Researcher: The target is the type IV pilus assembly protein PilZ from Peptostreptococcaceae, or possibly one domain of it: MTSNYPKIWQNVKLTKIKITGEMEEYASKIVGIEDDGMFLLETPLKKTQLVLLINGSIVNMVYMHENLGMYSVDLEVIEKIRDDNNIPLIRAKKVSDIRKIQRRNFFRLLTSMDIVIRKVDDVVVEKTKTVDISGGGIKLLSKQNFEVNDIVKLDFKLESKEFSFDAKVVKIDNTDIRDMKEISLQFIDILEKDRNEIIRFIFDKQREGIKKGMFSND

The starting design is a 64-residue minibinder: MTSKELFEKHFKGESQESIDDMFNSWQAMDPELKESLIITTAEDAIKLFKYQVERNGPPFEPEE

Predicted structure:
Amino acid sequence: MTSNYPKIWQNVKLTKIKITGEMEEYASKIVGIEDDGMFLLETPLKKTQLVLLINGSIVNMVYMHENLGMYSVDLEVIEKIRDDNNIPLIRAKKVSDIRKIQRRNFFRLLTSMDIVIRKVDDVVVEKTKTVDISGGGIKLLSKQNFEVNDIVKLDFKLESKEFSFDAKVVKIDNTDIRDMKEISLQFIDILEKDRNEIIRFIFDKQREGIKKGMFSND
Amino acid sequence: MTSKELFEKHFKGESQESIDDMFNSWQAMDPELKESLIITTAEDAIKLFKYQVERNGPPFEPEE
Repeated sequence: MTSNYPKIWQNVKLTKIKITGEMEEYASKIVGIEDDGMFLLETPLKKTQLVLLINGSIVNMVYMHENLGMYSVDLEVIEKIRDDNNIPLIRAKKVSDIRKIQRRNFFRLLTSMDIVIRKVDDVVVEKTKTVDISGGGIKLLSKQNFEVNDIVKLDFKLESKEFSFDAKVVKIDNTDIRDMKEISLQFIDILEKDRNEIIRFIFDKQREGIKKGMFSND
Repeated sequence: MTSKELFEKHFKGESQESIDDMFNSWQAMDPELKESLIITTAEDAIKLFKYQVERNGPPFEPEE
């Protein structure tokens, strides 16, 4: 049976989600694998300073398996130690099942389509244009002021099929046009059937572009 | 040559992280969707994904 376990000397990512929901990410490396799900990790750095992880705290370790993709597992910090070269390490114990990380990224289609956006707690409805669309979300132009983590409702149409989703504001960028911003939105609670329809639309449009490019003037 | 090695060969100019993300996305894609898009093989997926990357950049990453 092929193991989904990480390998010694492998680079990994450690993430910690605070009780407030805020996530912090750090780079680390596995420098030892011991019995009973115990790992020896390099103490992560942030801006050249050691990140101090409290004993008893939980961190999530993300790693790439060379054949099977990405995995994560929760580790409990057991102790902090130093190796023979005085390199700071942490000993951490696996406290969850190893889970395969499903889709992390979605391809985008750069396209300007009609879309309607409304804050869920506001009566103001804005008709605007997308900048792009993916299976994970939409970037659009807006004259409204948003804050990151605002919740909105999106209504749009792909071909003749209508979609309506809640979404969270994840990024806000200024444009060269005064009072116009680019709003990056991540879908909330989208059904996989609906996500697959969006993904199919995206790649169908890309495939149409390939066919047109094959017949263009060279 | 494995499917991953084919991705690495054909996307040499991209970061290893981007190559890994593309391969993971393809591996995780719904089999019925792969069939409808005619990307069930690594070679066909690479052809489509090269066009996607050239026009739209690497896959979108959710921001945290």

What is the site like?

Modeller: It spans the target's loop around Arg103 to Arg108, a helix from Asn196 to Ile210 and neighbouring strands, mixing basic and hydrophobic side chains. All structures and outcomes here are computed predictions, with no binding measured in an assay.

Researcher: What do A28R in helix 2 and P58V in the binder's tail loop do together?

Modeller: The pair ranks lower than the start. Neither design docks with confidence, so contacts cannot explain the difference.

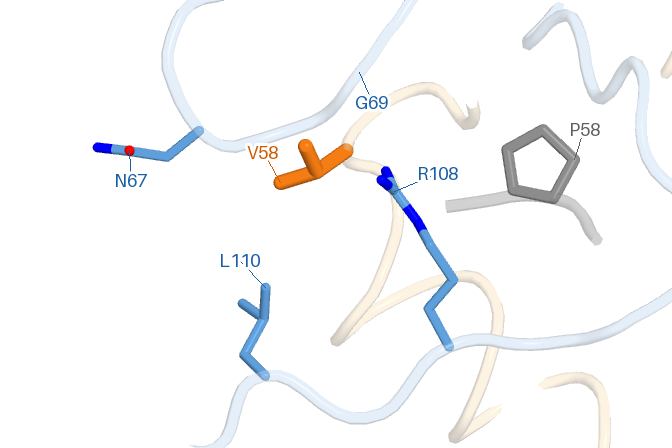
P58V near target Asn67, Gly69, Arg108 and Leu110, with the old side chain gray, the new one orange and target residues blue. These views use one predicted model apiece and draw its polar contacts as dashes; only those that persist from model to model count as bonds in the text.

Researcher: And L48Y, in helix 4?

Modeller: It also ranks worse, again without a reliable pose to interpret.

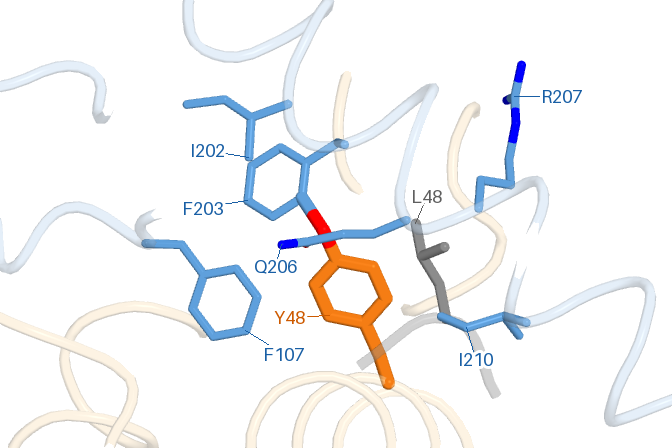
L48Y with target Phe107, Ile202, Phe203, Gln206, Arg207 and Ile210.

Researcher: What about D44E, in the same helix?

Modeller: It is predicted to be harmless but no help. The side chain lengthens and keeps its charge, and the placement remains uncertain.

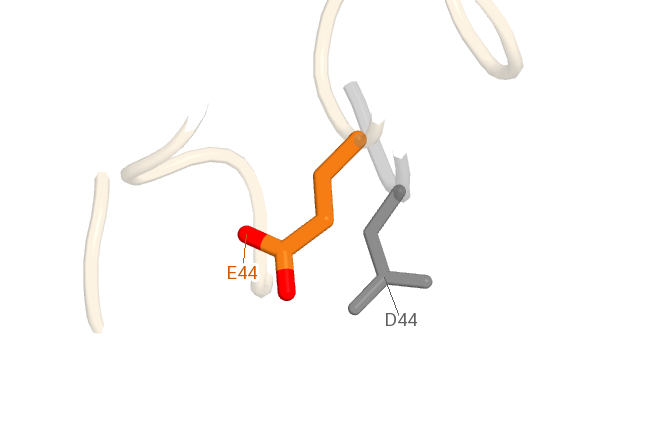
D44E, with no target residue close enough to draw.

Researcher: How does S25Q in helix 2 fare?

Modeller: It ranks higher and becomes the current lead. A definite pose emerges, with Gln25 hydrogen-bonding to the backbone of target Asn105. Its longer side chain plausibly spans a gap that serine cannot.

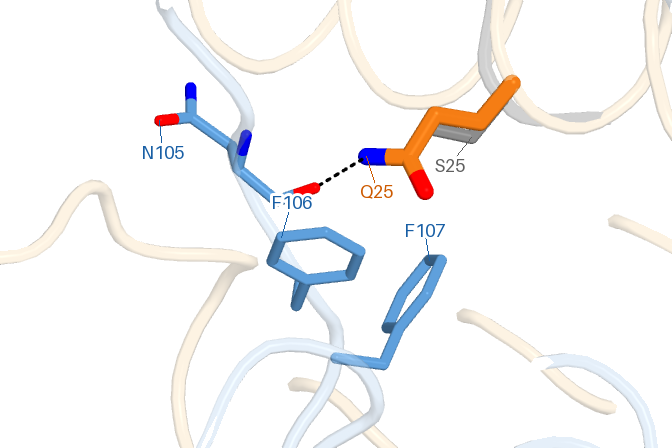
S25Q beside target Asn105, Phe106 and Phe107.

Researcher: With that in place, what does L48F do?

Modeller: It falls far behind in the prediction. Leu48 nestles against target Phe203, Gln206 and Arg207, whereas phenylalanine leaves no dependable pose. Since tyrosine also underperforms, an aromatic ring may be too bulky here.

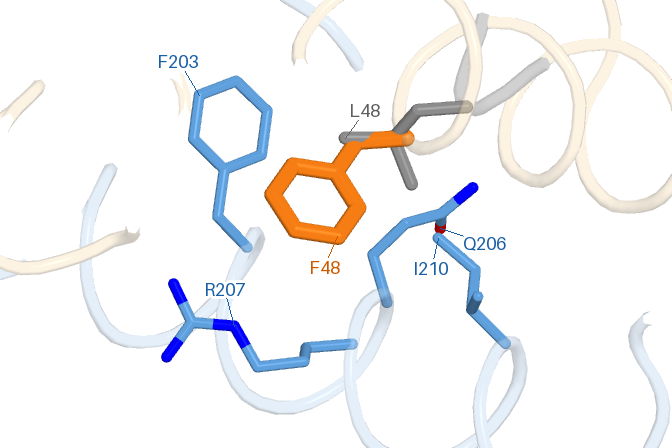
L48F with target Phe203, Gln206, Arg207 and Ile210.

Researcher: Next come Q52S in helix 4 and E64Q at the binder's tip.

Modeller: They rank far better, and both carry forward. Gln52 lies against target Phe107, Phe203 and Gln206, hydrogen-bonding to Gln206 and the Arg108 backbone. Ser52 keeps only the Gln206 interactions, while binder Asn56 and Pro58 gain hydrogen bonds to Arg108. A smaller residue may let its neighbours settle. Position 64 makes no lasting contact either way, but this step cannot separate the changes.

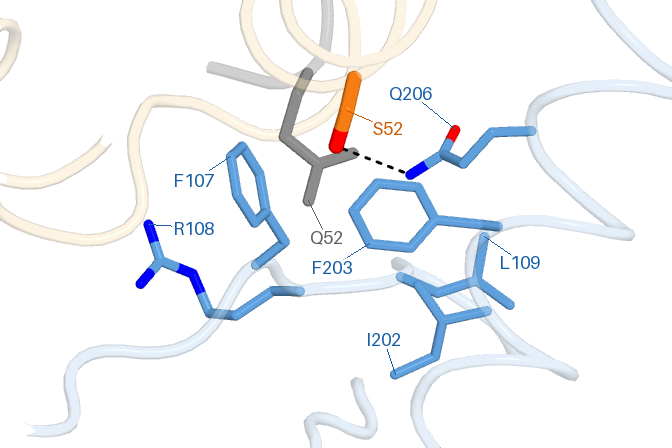
Q52S with target Phe107, Arg108, Leu109, Ile202, Phe203 and Gln206.

Researcher: What about R55K, further along helix 4?

Modeller: It ranks about level, so Arg55 stays. Both positive side chains merely graze target Leu110.

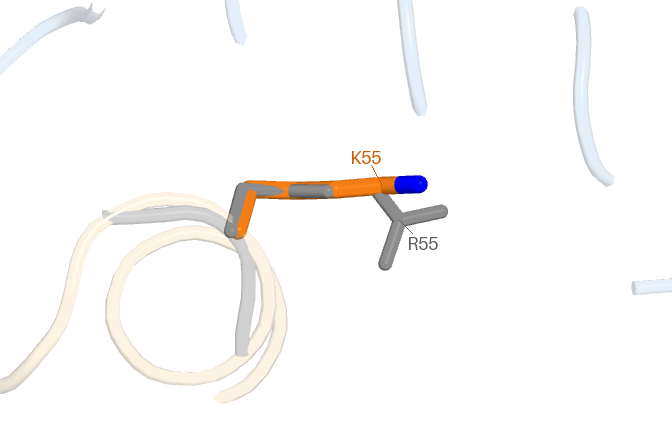
R55K, with no target residue near enough to show.

Researcher: And M22V in helix 2 with V53A in helix 4?

Modeller: Together they rank much lower. Val22 still meets target Phe107, as methionine does, but Ala53 loses valine's light touch on that ring. The binder shifts, and its Gln25 leaves Phe107 while Asn56 loses its bond to the Arg108 backbone. Shrinking both side chains may leave the ring poorly supported.

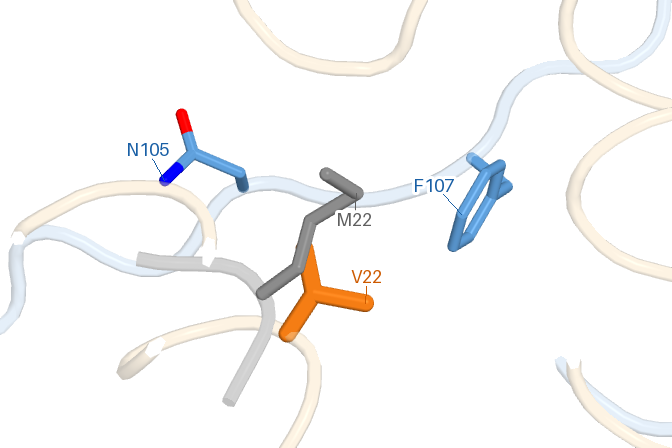
M22V beside target Asn105 and Phe107.

Researcher: What happens with Y51G in helix 4?

Modeller: The ranking hardly moves, and Tyr51 is kept. Tyrosine covers target Gln206, Gly209 and Ile210 and hydrogen-bonds to the Gly209 backbone, whereas glycine only brushes Gln206. The tail also trades contacts, with binder Phe60 gaining a backbone bond to target Phe106. That may compensate, or the ring may simply contribute little.

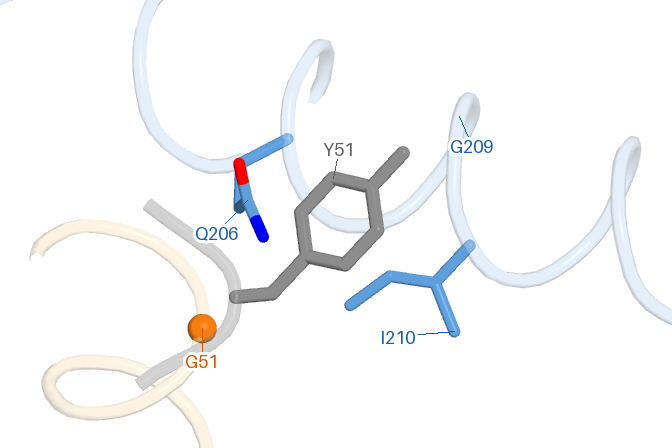
Y51G with target Gln206, Gly209 and Ile210.

Researcher: How about D21A in helix 2?

Modeller: It underperforms badly in silico. Asp21 hydrogen-bonds to target Asn105, while alanine can only rest against it. The pose moves, and binder Glu61 loses its salt bridge to target Arg108. The polar contact probably helps position the binder on this loop.

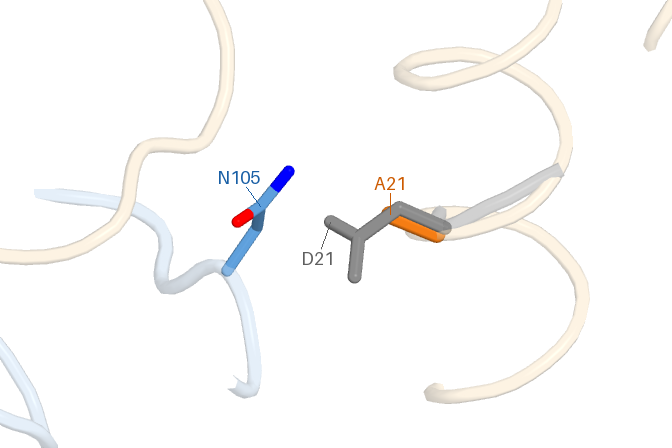
D21A beside target Asn105.

Researcher: And L33V in helix 3 with Y51H?

Modeller: That combination ranks far worse. Leu33 sits against target Asn196, Ile199 and Arg200, but the shorter valine scarcely reaches Arg200. His51 swaps tyrosine's contacts for target Phe215, the pose shifts, and binder Ser36 loses its hydrogen bond to Arg200. Glycine's tolerance at 51 casts suspicion on L33V, though histidine could do harm of its own.

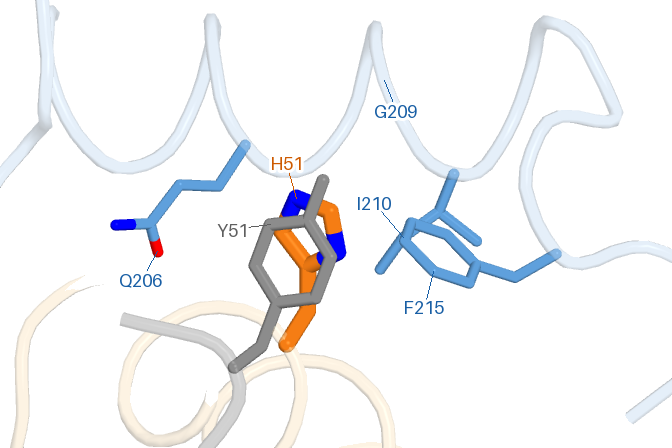
Y51H with target Gln206, Gly209, Ile210 and Phe215.

Researcher: What of Q27R in helix 2 with P59I in the tail?

Modeller: They come out well behind in the prediction. Position 27 moves from skimming target Asn67 and Leu68 to skimming Thr15 and Glu25. Ile59 keeps proline's packing along target Asn105 to Phe107 but loses its backbone hydrogen bond to Arg108. As the binder shifts, Asn56 and Glu61 lose their bonds to that arginine too. Proline's rigidity may organize the tail, but either change could be responsible.

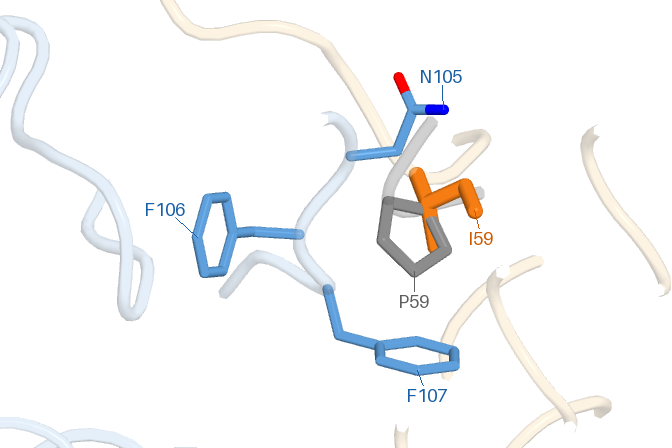
P59I with target Asn105, Phe106 and Phe107.

Researcher: Then F60G and E61P, also in the tail?

Modeller: They outperform the current lead in silico and replace it. Phe60's packing on target Asn105 gives way to a backbone-to-backbone hydrogen bond between Gly60 and target Phe106. Glu61's salt bridge to target Arg108 goes, but Pro61 bonds to that residue through its backbone and leans on Arg104. In the shifted pose, binder Pro62 and Glu63 reach target Gln186 and Val170, and Gln25 bonds to target Arg103. Flexible glycine beside rigid proline may help the tail follow the surface.

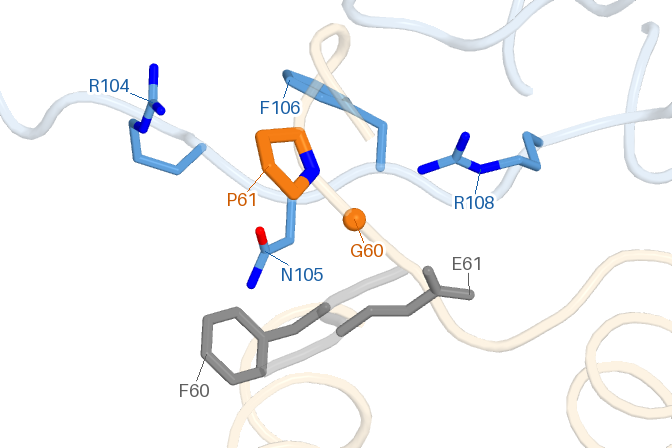
F60G and E61P with target Arg104, Asn105, Phe106 and Arg108.

Researcher: What does Q25K do?

Modeller: It is predicted to be harmful. Lysine retains the hydrogen bond to the target's Asn105 backbone and the contact with Phe107, but loses the bond to Arg103. Unlike glutamine, it cannot accept a hydrogen bond, and its positive charge probably suits this basic loop poorly.

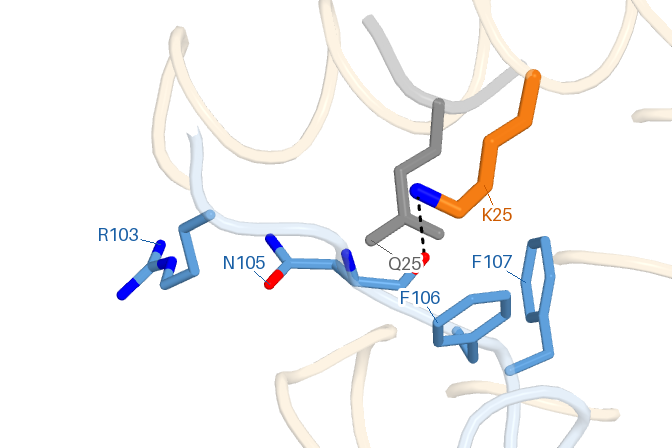
Q25K with target Arg103, Asn105, Phe106 and Phe107.

Researcher: And A28F in helix 2?

Modeller: It ranks better and becomes the current lead. Alanine has no steady partner, while Phe28 lies across target Asn11, Val12, Lys13, Val62, Met64 and Met70. Covering this largely hydrophobic strand surface seems to outweigh losing Gln25's bond to target Arg103 and bringing binder Asp20 near the like-charged target Glu25.

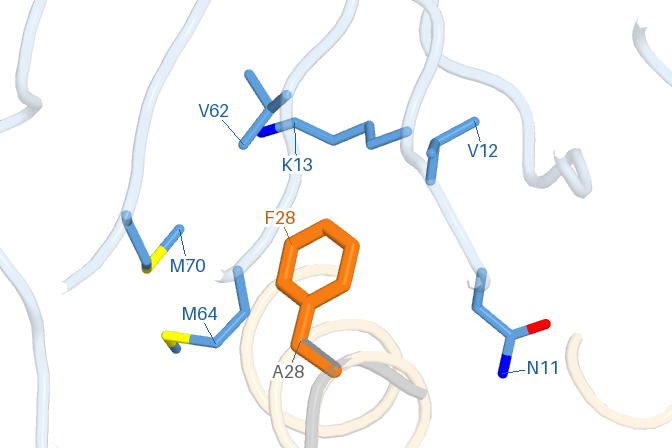
A28F with target Asn11, Val12, Lys13, Val62, Met64 and Met70.

Researcher: How does N56V in helix 4 fare?

Modeller: It ranks far lower. Asn56 runs along target Arg108, Leu109 and Leu110, now hydrogen-bonding to the Leu110 backbone. Valine still touches Arg108 and Leu110, but its side chain cannot make that bond, which likely accounts for much of the drop.

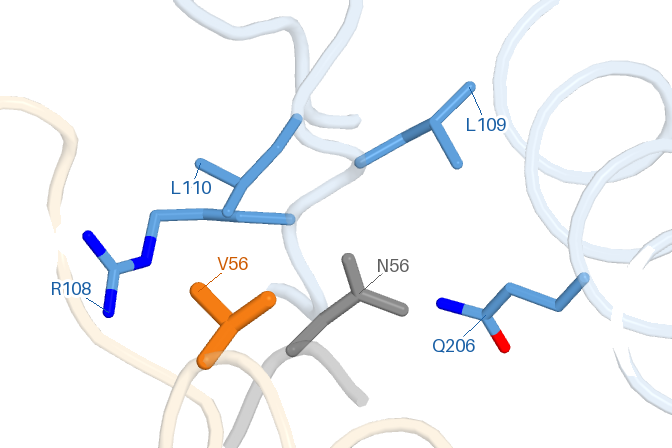
N56V with target Arg108, Leu109, Leu110 and Gln206.

Researcher: Which design is best overall?

Modeller: The one carrying S25Q, A28F, Q52S, F60G, E61P and E64Q. It ranks far above the start and has a confidently predicted interface: MTSKELFEKHFKGESQESIDDMFNQWQFMDPELKESLIITTAEDAIKLFKYSVERNGPPGPPEQ

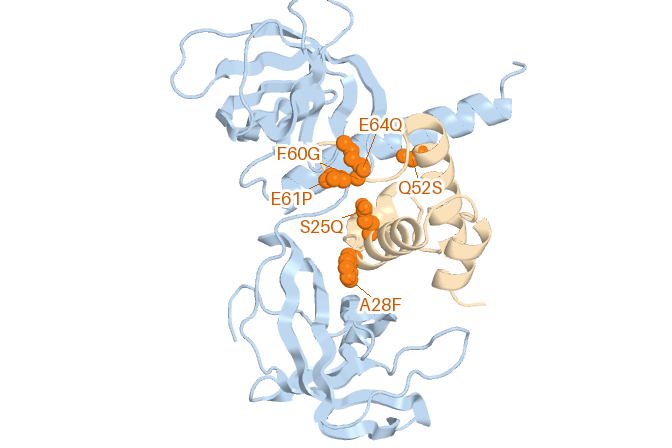
The final complex, with the target pale blue, the binder pale orange and side chains that differ from the start as orange spheres.

Researcher: So what does this target want from a binder?

Modeller: The predictions favor polar partners along the target's Asn105 to Leu110 stretch: binder Asp21 and Gln25 at Asn105, and Asn56 at the Leu110 backbone. They also favor a tail with Pro59, Gly60 and Pro61 that follows this stretch, though those residues are only tested in paired changes.

Around that, they favor hydrophobic side chains of fitting size: Phe28 on the strand patch at target Val62, Met64 and Met70, and Leu48 against target Phe203. With less certainty, they support Met22 on target Phe107, Leu33 near Ile199 and a small polar Ser52 at Gln206. Binder positions 51 and 55 appear more forgiving.

They disfavor aromatic rings at 48, lysine at 25, and nonpolar replacements that remove hydrogen bonds at 21 or 56.